Mutating a minibinder against a FAS1-like dehydratase domain

The target is a FAS1-like dehydratase domain-containing protein from Bacillales.

Target sequence: MEQEFHYAPFVVEAGKIREFALAIGLRNPVYFNKEAAVDAGYRDIPAPPTYTTVIDFWNERDFYQLFAVWGLDPNDILHGEQSFEYEQDIISGDVISAKAVLTDRFDKKDKRFYLIETTYRNQDHEVVCIGRATLIERREQHGAEIAGHRKTSTRAD

Starting binder sequence: MREETFTLSTPDVSVRIRLFRRDGRWWLAARPEGSNVSLYRRAATEEELERAYPPVLRFVQDVFDIARANPGSGRALALLAALAR

Predicted complex (target, then binder):
Amino acid sequence: MEQEFHYAPFVVEAGKIREFALAIGLRNPVYFNKEAAVDAGYRDIPAPPTYTTVIDFWNERDFYQLFAVWGLDPNDILHGEQSFEYEQDIISGDVISAKAVLTDRFDKKDKRFYLIETTYRNQDHEVVCIGRATLIERREQHGAEIAGHRKTSTRAD
Amino acid sequence: MREETFTLSTPDVSVRIRLFRRDGRWWLAARPEGSNVSLYRRAATEEELERAYPPVLRFVQDVFDIARANPGSGRALALLAALAR
């Protein structure tokens, strides 16, 4: 039942934090200025909430490669519930290793549900975050193998 | 200190806040209304929570600011974060 996917180690960089913070509308100086972060009690510029998505998508071995390894077609997948539980701050200069595990897979009606738990660890092997996602795949026929063979525009009943 | 649930709102954005205890620790959860994204932060101690410890207050403010800047849904919030690369 369990499948694993290992993201490549990801170096947390202040420049990326700044770009991400701007893009999602954060204005807090701690994301842009080391002195501000230190004055606020951080050892360096912290990553804001949801930055763990950057680790998943801006990775050399990214979230779309997870789909390929697990045999999932991104065109058939909806992103359901998502949670991030931050155990520790993620700070500029940290090296994050992330491992995604398929913790459950079940069918309900015409859909297949994939429950994924991703554990993010820093360079000291300490858990900094646990992410949980539900992916939802619509299954109308015998799965992706048959669905990849699309019917013509003049469909028979 | 007691476990609490409340909503902080502006005309454009509502965020449901939960303060709860799990595994002997206090946690602060924030979920923007209409979102499928839930963000949790471990609080350090009960005393720090009662003193409005700055990193805890900042977490709540950041979630609120993110939700305000990215209205619509948790899918949009997660996708916007991914697309910001």

All structures here, and all verdicts on whether a mutation strengthens, weakens or maintains binding, come from computation rather than measurement.

1. Q: What does Y40→R + P54→A + A76→R do to the starting binder?

A: Predicted affinity is much higher, and this variant becomes the parent. On binder strand 4, R40 keeps the backbone hydrogen bonds to target F84 and Y86 but loses the tyrosine's packing on S83 and E85. The binder shifts, bringing its L39 against target P49 and Y86. Positions 54 and 76 make no lasting contact; removing proline may help helix 1, but no mutation is isolated.

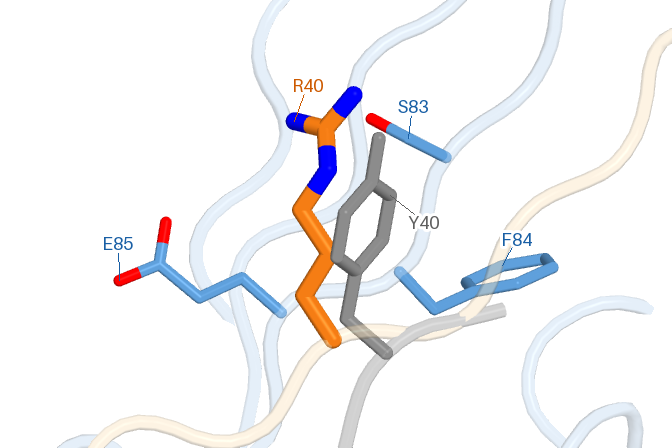
Y40→R beside target S83, F84 and E85, with the old side chain gray, the new one orange and target residues blue. These views use one predicted model apiece and draw its polar contacts as dashes; the text follows the consensus of the predictions, so the two can differ.

2. Q: How does F59→L + R68→W + A69→Y fare?

A: Predicted affinity is much lower, with no reliable placement of the binder. In the parent's helix 1, F59 rests on target P49, R68 lies against target R27, and A69 grazes target I24 and G25. Lost packing or added bulk could be responsible.

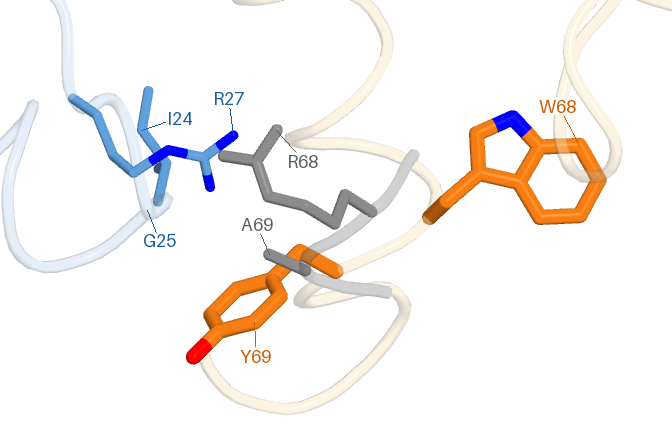
A69→Y and R68→W with target I24, G25 and R27.

3. Q: What about R58→K + D62→N + D65→E in helix 1?

A: The complex cannot be modelled with confidence, and predicted affinity is far lower. The parent's R58 hydrogen-bonds to target Y31, Y42 and the A47 backbone and pairs with D89. Binder D62 also bonds to target Y31, and D65 to the target R27 backbone. Even conservative replacements may miss this geometry.

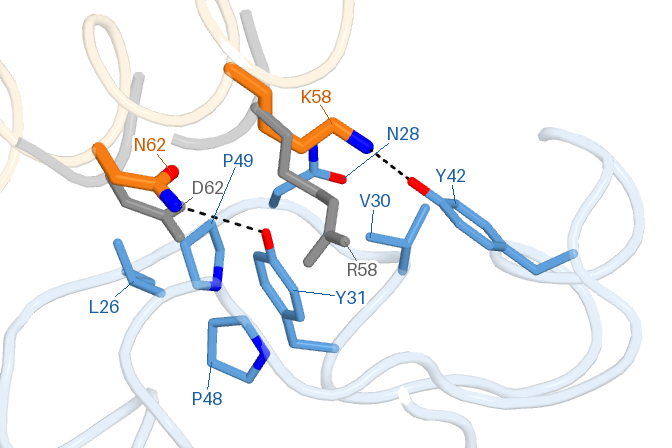
R58→K and D62→N near target L26, Y31, Y42 and P49.

4. Q: What follows from P55→R + D62→L + A84→I?

A: Much lower predicted affinity. Binder R55 gains a salt bridge to target D89, and I84 packs on target H79 and Q82. However, L62, lying against target L26 and P49, cannot make the aspartate's hydrogen bond to Y31, a plausible cost.

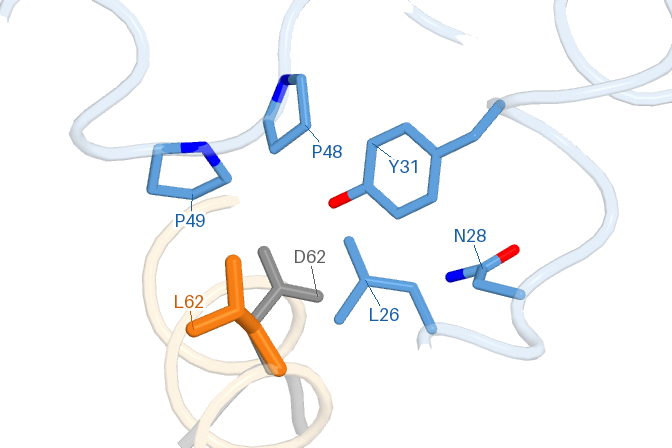
D62→L near target L26, Y31 and P49.

5. Q: And R41→W + R58→E + I66→T?

A: Predicted affinity is far lower. Both binder arginines lose their salt bridges to target D89, and E58 trades a broad network for a hydrogen bond to target N28. Binder T66 lacks isoleucine's hydrophobic contact with target I24 and L26. The binder moves, and new packing by its W41 on target P49 apparently cannot compensate.

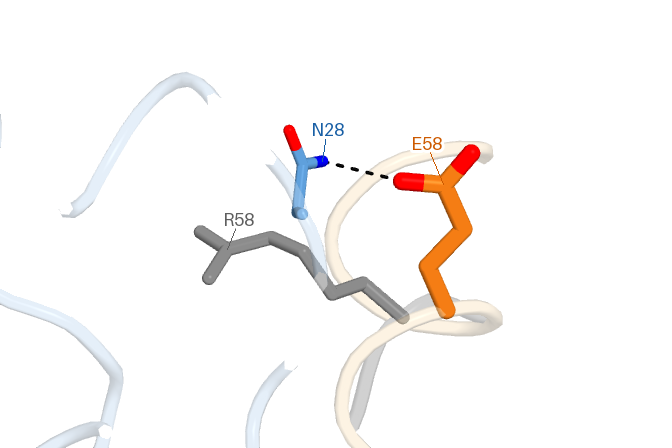
R58→E beside target N28, with the old binder overlaid on the new pose.

6. Q: What happens with R40→Y + A54→P + R85→D?

A: The variant has much lower predicted affinity. Binder Y40 again packs on target S83 and E85, but the pose shifts and binder L39 leaves target P49 and Y86. This reverses part of the first variant's movement, implicating position 40 or 54, although D85 also loses a glancing contact with target F57.

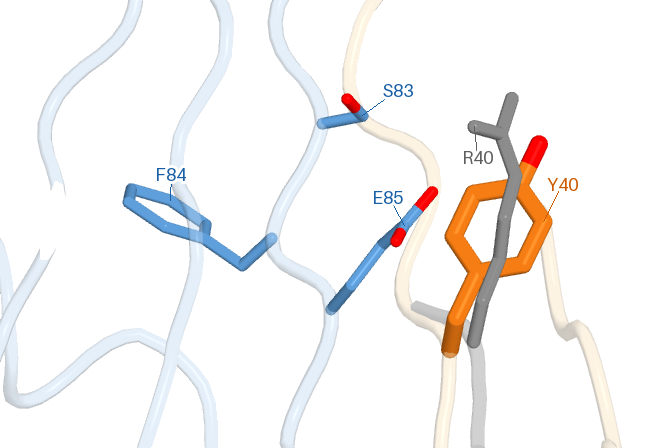
R40→Y beside target S83, F84 and E85.

7. Q: Does W27→Y + E47→A + A84→E matter?

A: Predicted affinity is essentially unchanged, so the parent stays. Binder position 27 stops packing on target E85, while binder R40 starts. Position 47 has no stable contact, and A84 only brushed target T53 and F57, so these sites seem peripheral.

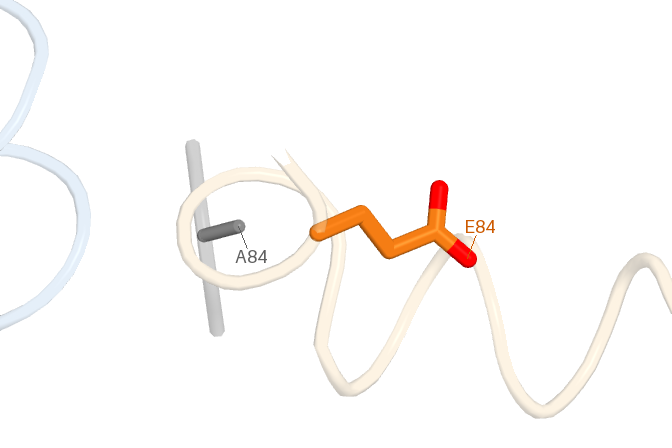
A84→E, with the old binder overlaid on the new pose and no target residue near enough to draw.

8. Q: Where does R31→E + R42→Y + R85→M lead?

A: To lower predicted affinity. The binder loses the salt bridges from R31 to target E81 and from R42 to target E85 and E87. Binder M85 gains packing on target T53 and F57, but removing positive charge beside an acidic strand may outweigh that.

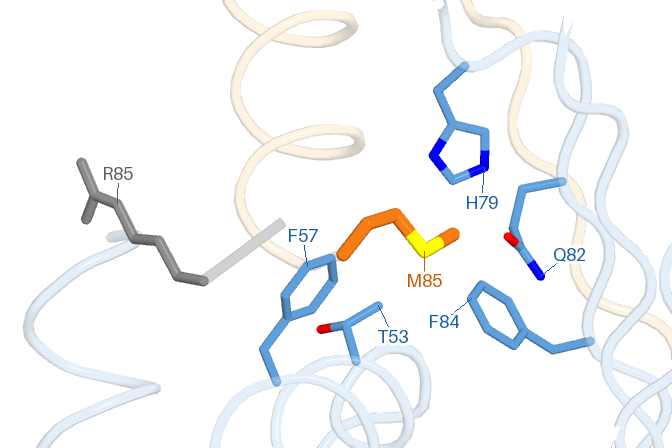
R85→M near target T53 and F57, with the old binder overlaid on the new pose.

9. Q: How about S38→N + R68→W + A84→D?

A: Predicted affinity is much lower, and no dependable binding arrangement emerges. Binder S38 pairs through its backbone with target Q82 and F84, and asparagine may suit a strand less well. R68→W, beside target R27, also appeared in variant 2, making it a suspect too.

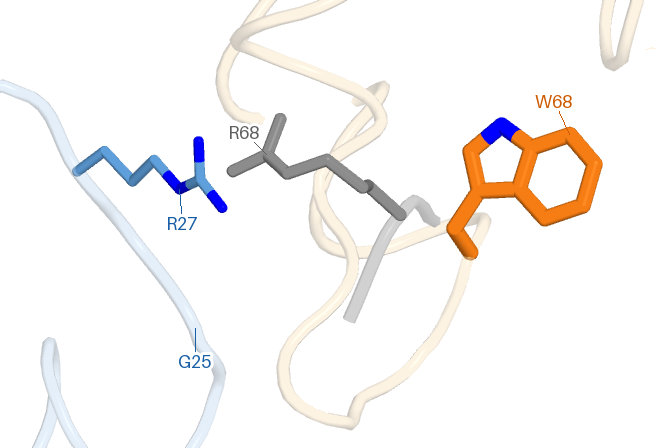
R68→W near target G25 and R27, with the variant overlaid on the parent's pose.

10. Q: What does D62→Q do alone?

A: Predicted affinity is lower. The longer side chain still touches target L26 but hydrogen-bonds to T50 instead of Y31, and binder I66 loses its packing on target L26. Aspartate's short reach and charge seem better matched to this site.

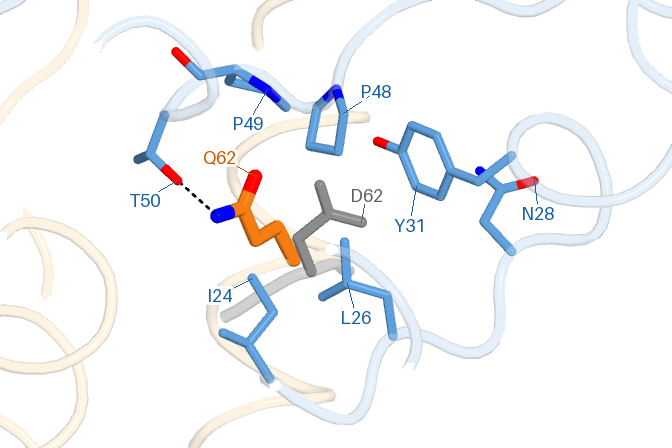
D62→Q among target L26, Y31 and T50.

11. Q: What comes of R42→P + A82→T + L83→Y?

A: Predicted affinity stays about level, and the parent is kept. Binder P42 gives up salt bridges to target E85 and E87, though binder R25 now pairs with E87. Binder Y83 reaches the hydrophobic target F20 and I24, while T82 only skims the surface. Gains and losses may cancel.

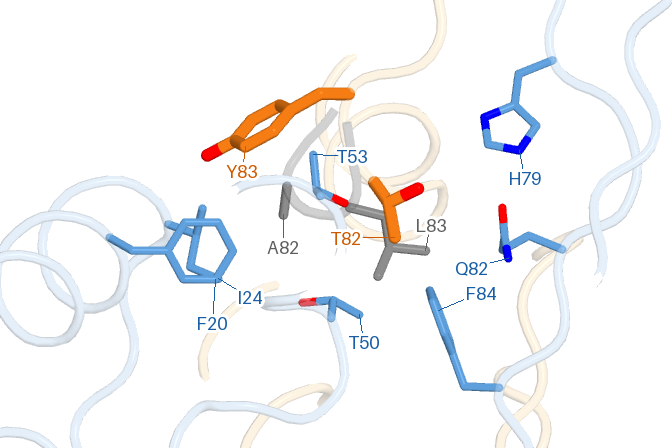
L83→Y and A82→T near target F20, I24 and T53, with the old binder overlaid on the new pose.

12. Q: How does D62→E + L83→D + R85→D compare?

A: Its predicted affinity is lower. Like glutamine, binder E62 bonds to target T50 instead of Y31, suggesting that keeping the charge is not enough. In the binder's tail, D83 loses touch with the target and D85 meets target W58; either may contribute.

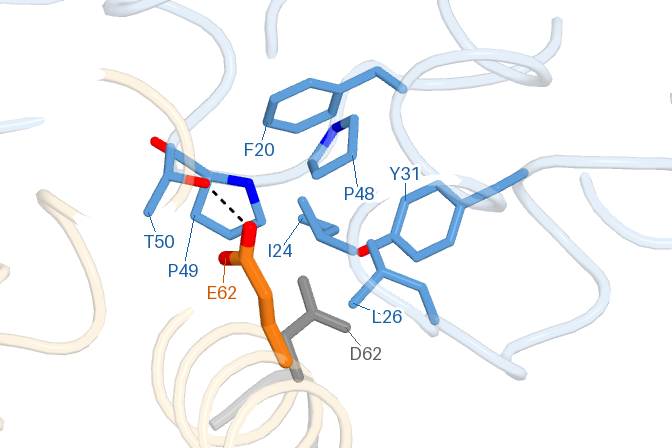
D62→E among target L26, Y31 and T50.

13. Q: What is the effect of R42→T + D65→N + A84→L?

A: Predicted affinity ends up much lower. Binder T42 loses the salt bridges to target E85 and E87, and L84 makes little contact. Binder N65 loses packing on target L26 and the hydrogen bond to the R27 backbone. Since variant 11 tolerated losing binder R42, position 65 is the likelier cause.

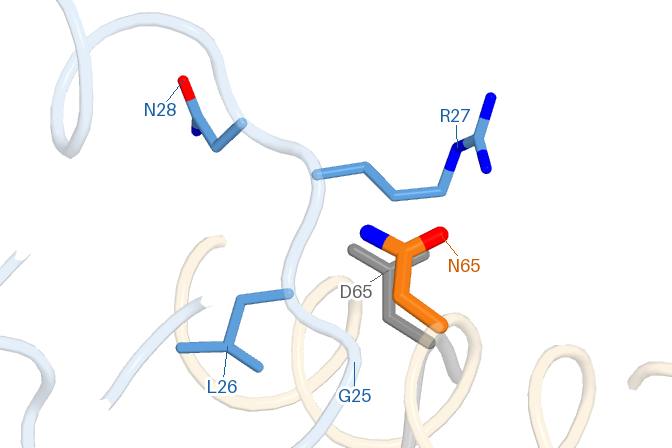
D65→N beside target L26 and R27.

14. Q: What about P55→L by itself?

A: Predicted affinity is higher, and this becomes the parent. Proline hardly reached target D89, whereas leucine packs on target P49 and Y86, and binder L39 adds contact with target F84. A fuller hydrophobic cluster, and perhaps a steadier helix 1, would explain the gain.

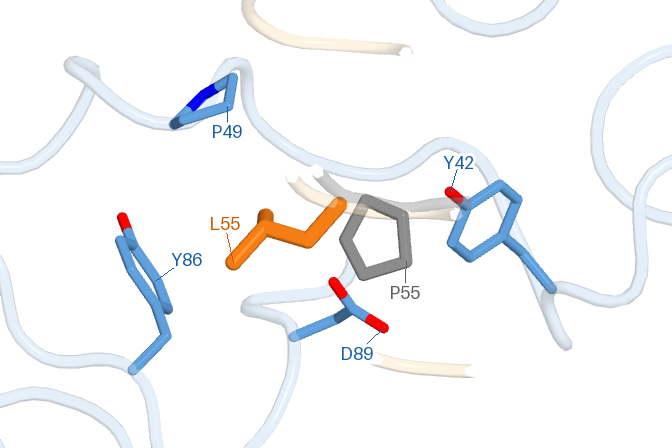
P55→L among target Y42, P49, Y86 and D89.

15. Q: How does the binder respond to R40→F + A54→P + L55→P?

A: With far lower predicted affinity. Binder F40 keeps the strand pairing but loses the salt bridge to target E85, and P55 forfeits leucine's packing on target P49 and Y86. As in variant 6, the pose shifts with a ring at 40 and proline at 54.

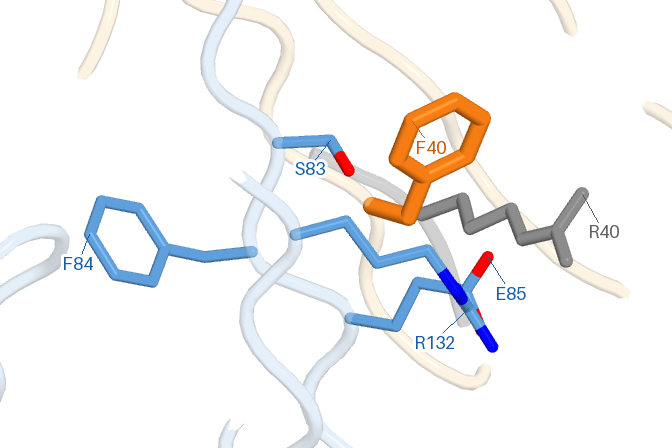
R40→F near target S83, F84, E85 and R132.

16. Q: What does L83→Y do alone?

A: Predicted affinity is about the same, and the parent stands. This tail residue exchanges packing on target H79 for packing on F20, apparently an even trade.

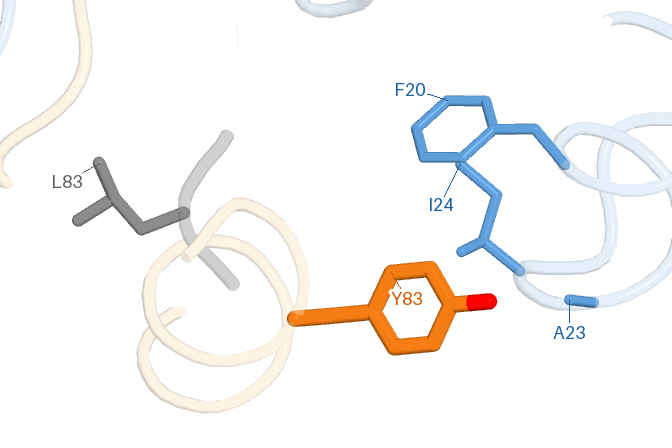
L83→Y near target F20, A23 and I24, with the old binder overlaid on the new pose.

17. Q: And R40→Y alone?

A: Predicted affinity holds roughly steady, so R40 stays. Tyrosine keeps the backbone bonds and packs on target S83 and E85, losing both arginine's salt bridge to E85 and its proximity to the like-charged target R132. This points indirectly to position 54 in variants 1, 6 and 15.

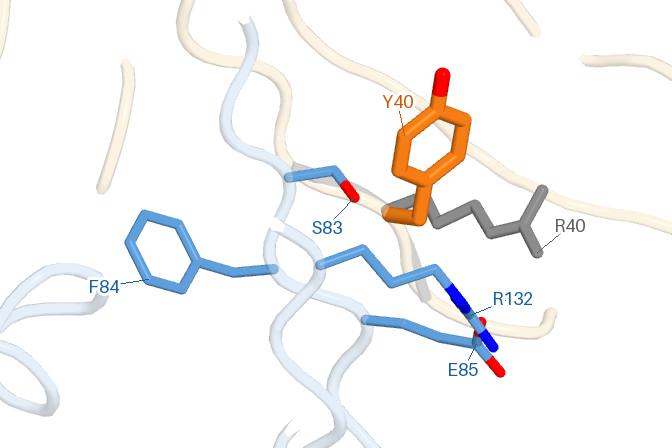
R40→Y near target S83, F84, E85 and R132.

18. Q: What results from R40→P + A81→L + A84→P?

A: Much lower predicted affinity, with the binder's position left uncertain. Proline at 40 lacks the backbone NH used in pairing with the target's F84–Y86 stretch, a likely cause. Binder L81 might also crowd target F20, T50 and T53, and binder P84 might disturb packing on F57.

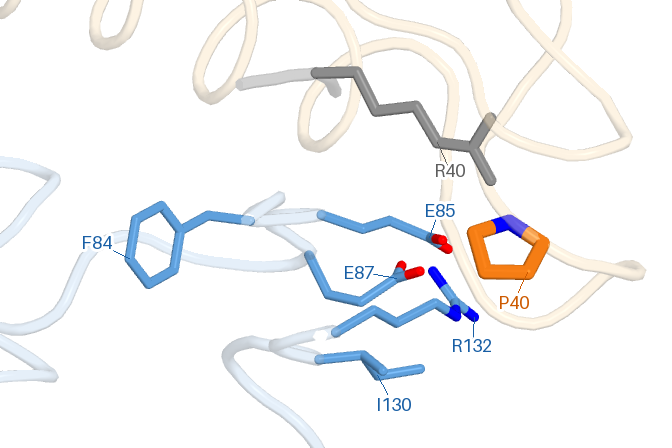
R40→P near target F84, E85 and R132, with the variant overlaid on the parent's pose.

The best design is variant 14, carrying Y40→R + P54→A + P55→L + A76→R, with much higher predicted affinity than the start and a confidently modelled interface.

Final binder sequence: MREETFTLSTPDVSVRIRLFRRDGRWWLAARPEGSNVSLRRRAATEEELERAYALVLRFVQDVFDIARANPGSGRRLALLAALAR

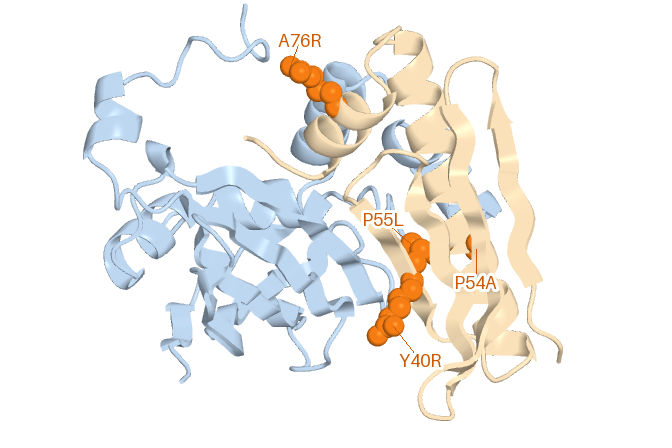
The final complex, with the target pale blue, the binder pale orange and side chains that differ from the start shown as orange spheres.

The predictions favor a binder whose residues 36–40 pair through their backbone with target Q82–Y86. Position 40 accepts arginine or tyrosine, while binder R31, R41 and R42 meet the acidic target E81, D89 and E87. Hydrophobic L39, L55 and F59 gather on target P49, with the leucines also reaching Y86, and binder I66 covers target I24 and L26.

On helix 1, they favor a short aspartate at 62 for target Y31 and, on evidence from combined mutations, arginine at 58 for target Y31, Y42 and D89, and aspartate at 65 for the target R27 backbone. Position 83 takes leucine or tyrosine about equally well. The predictions argue against glutamine at 62 and proline at 55 and, less directly, against other replacements at 62, proline at 40 or 54, and tryptophan at 68.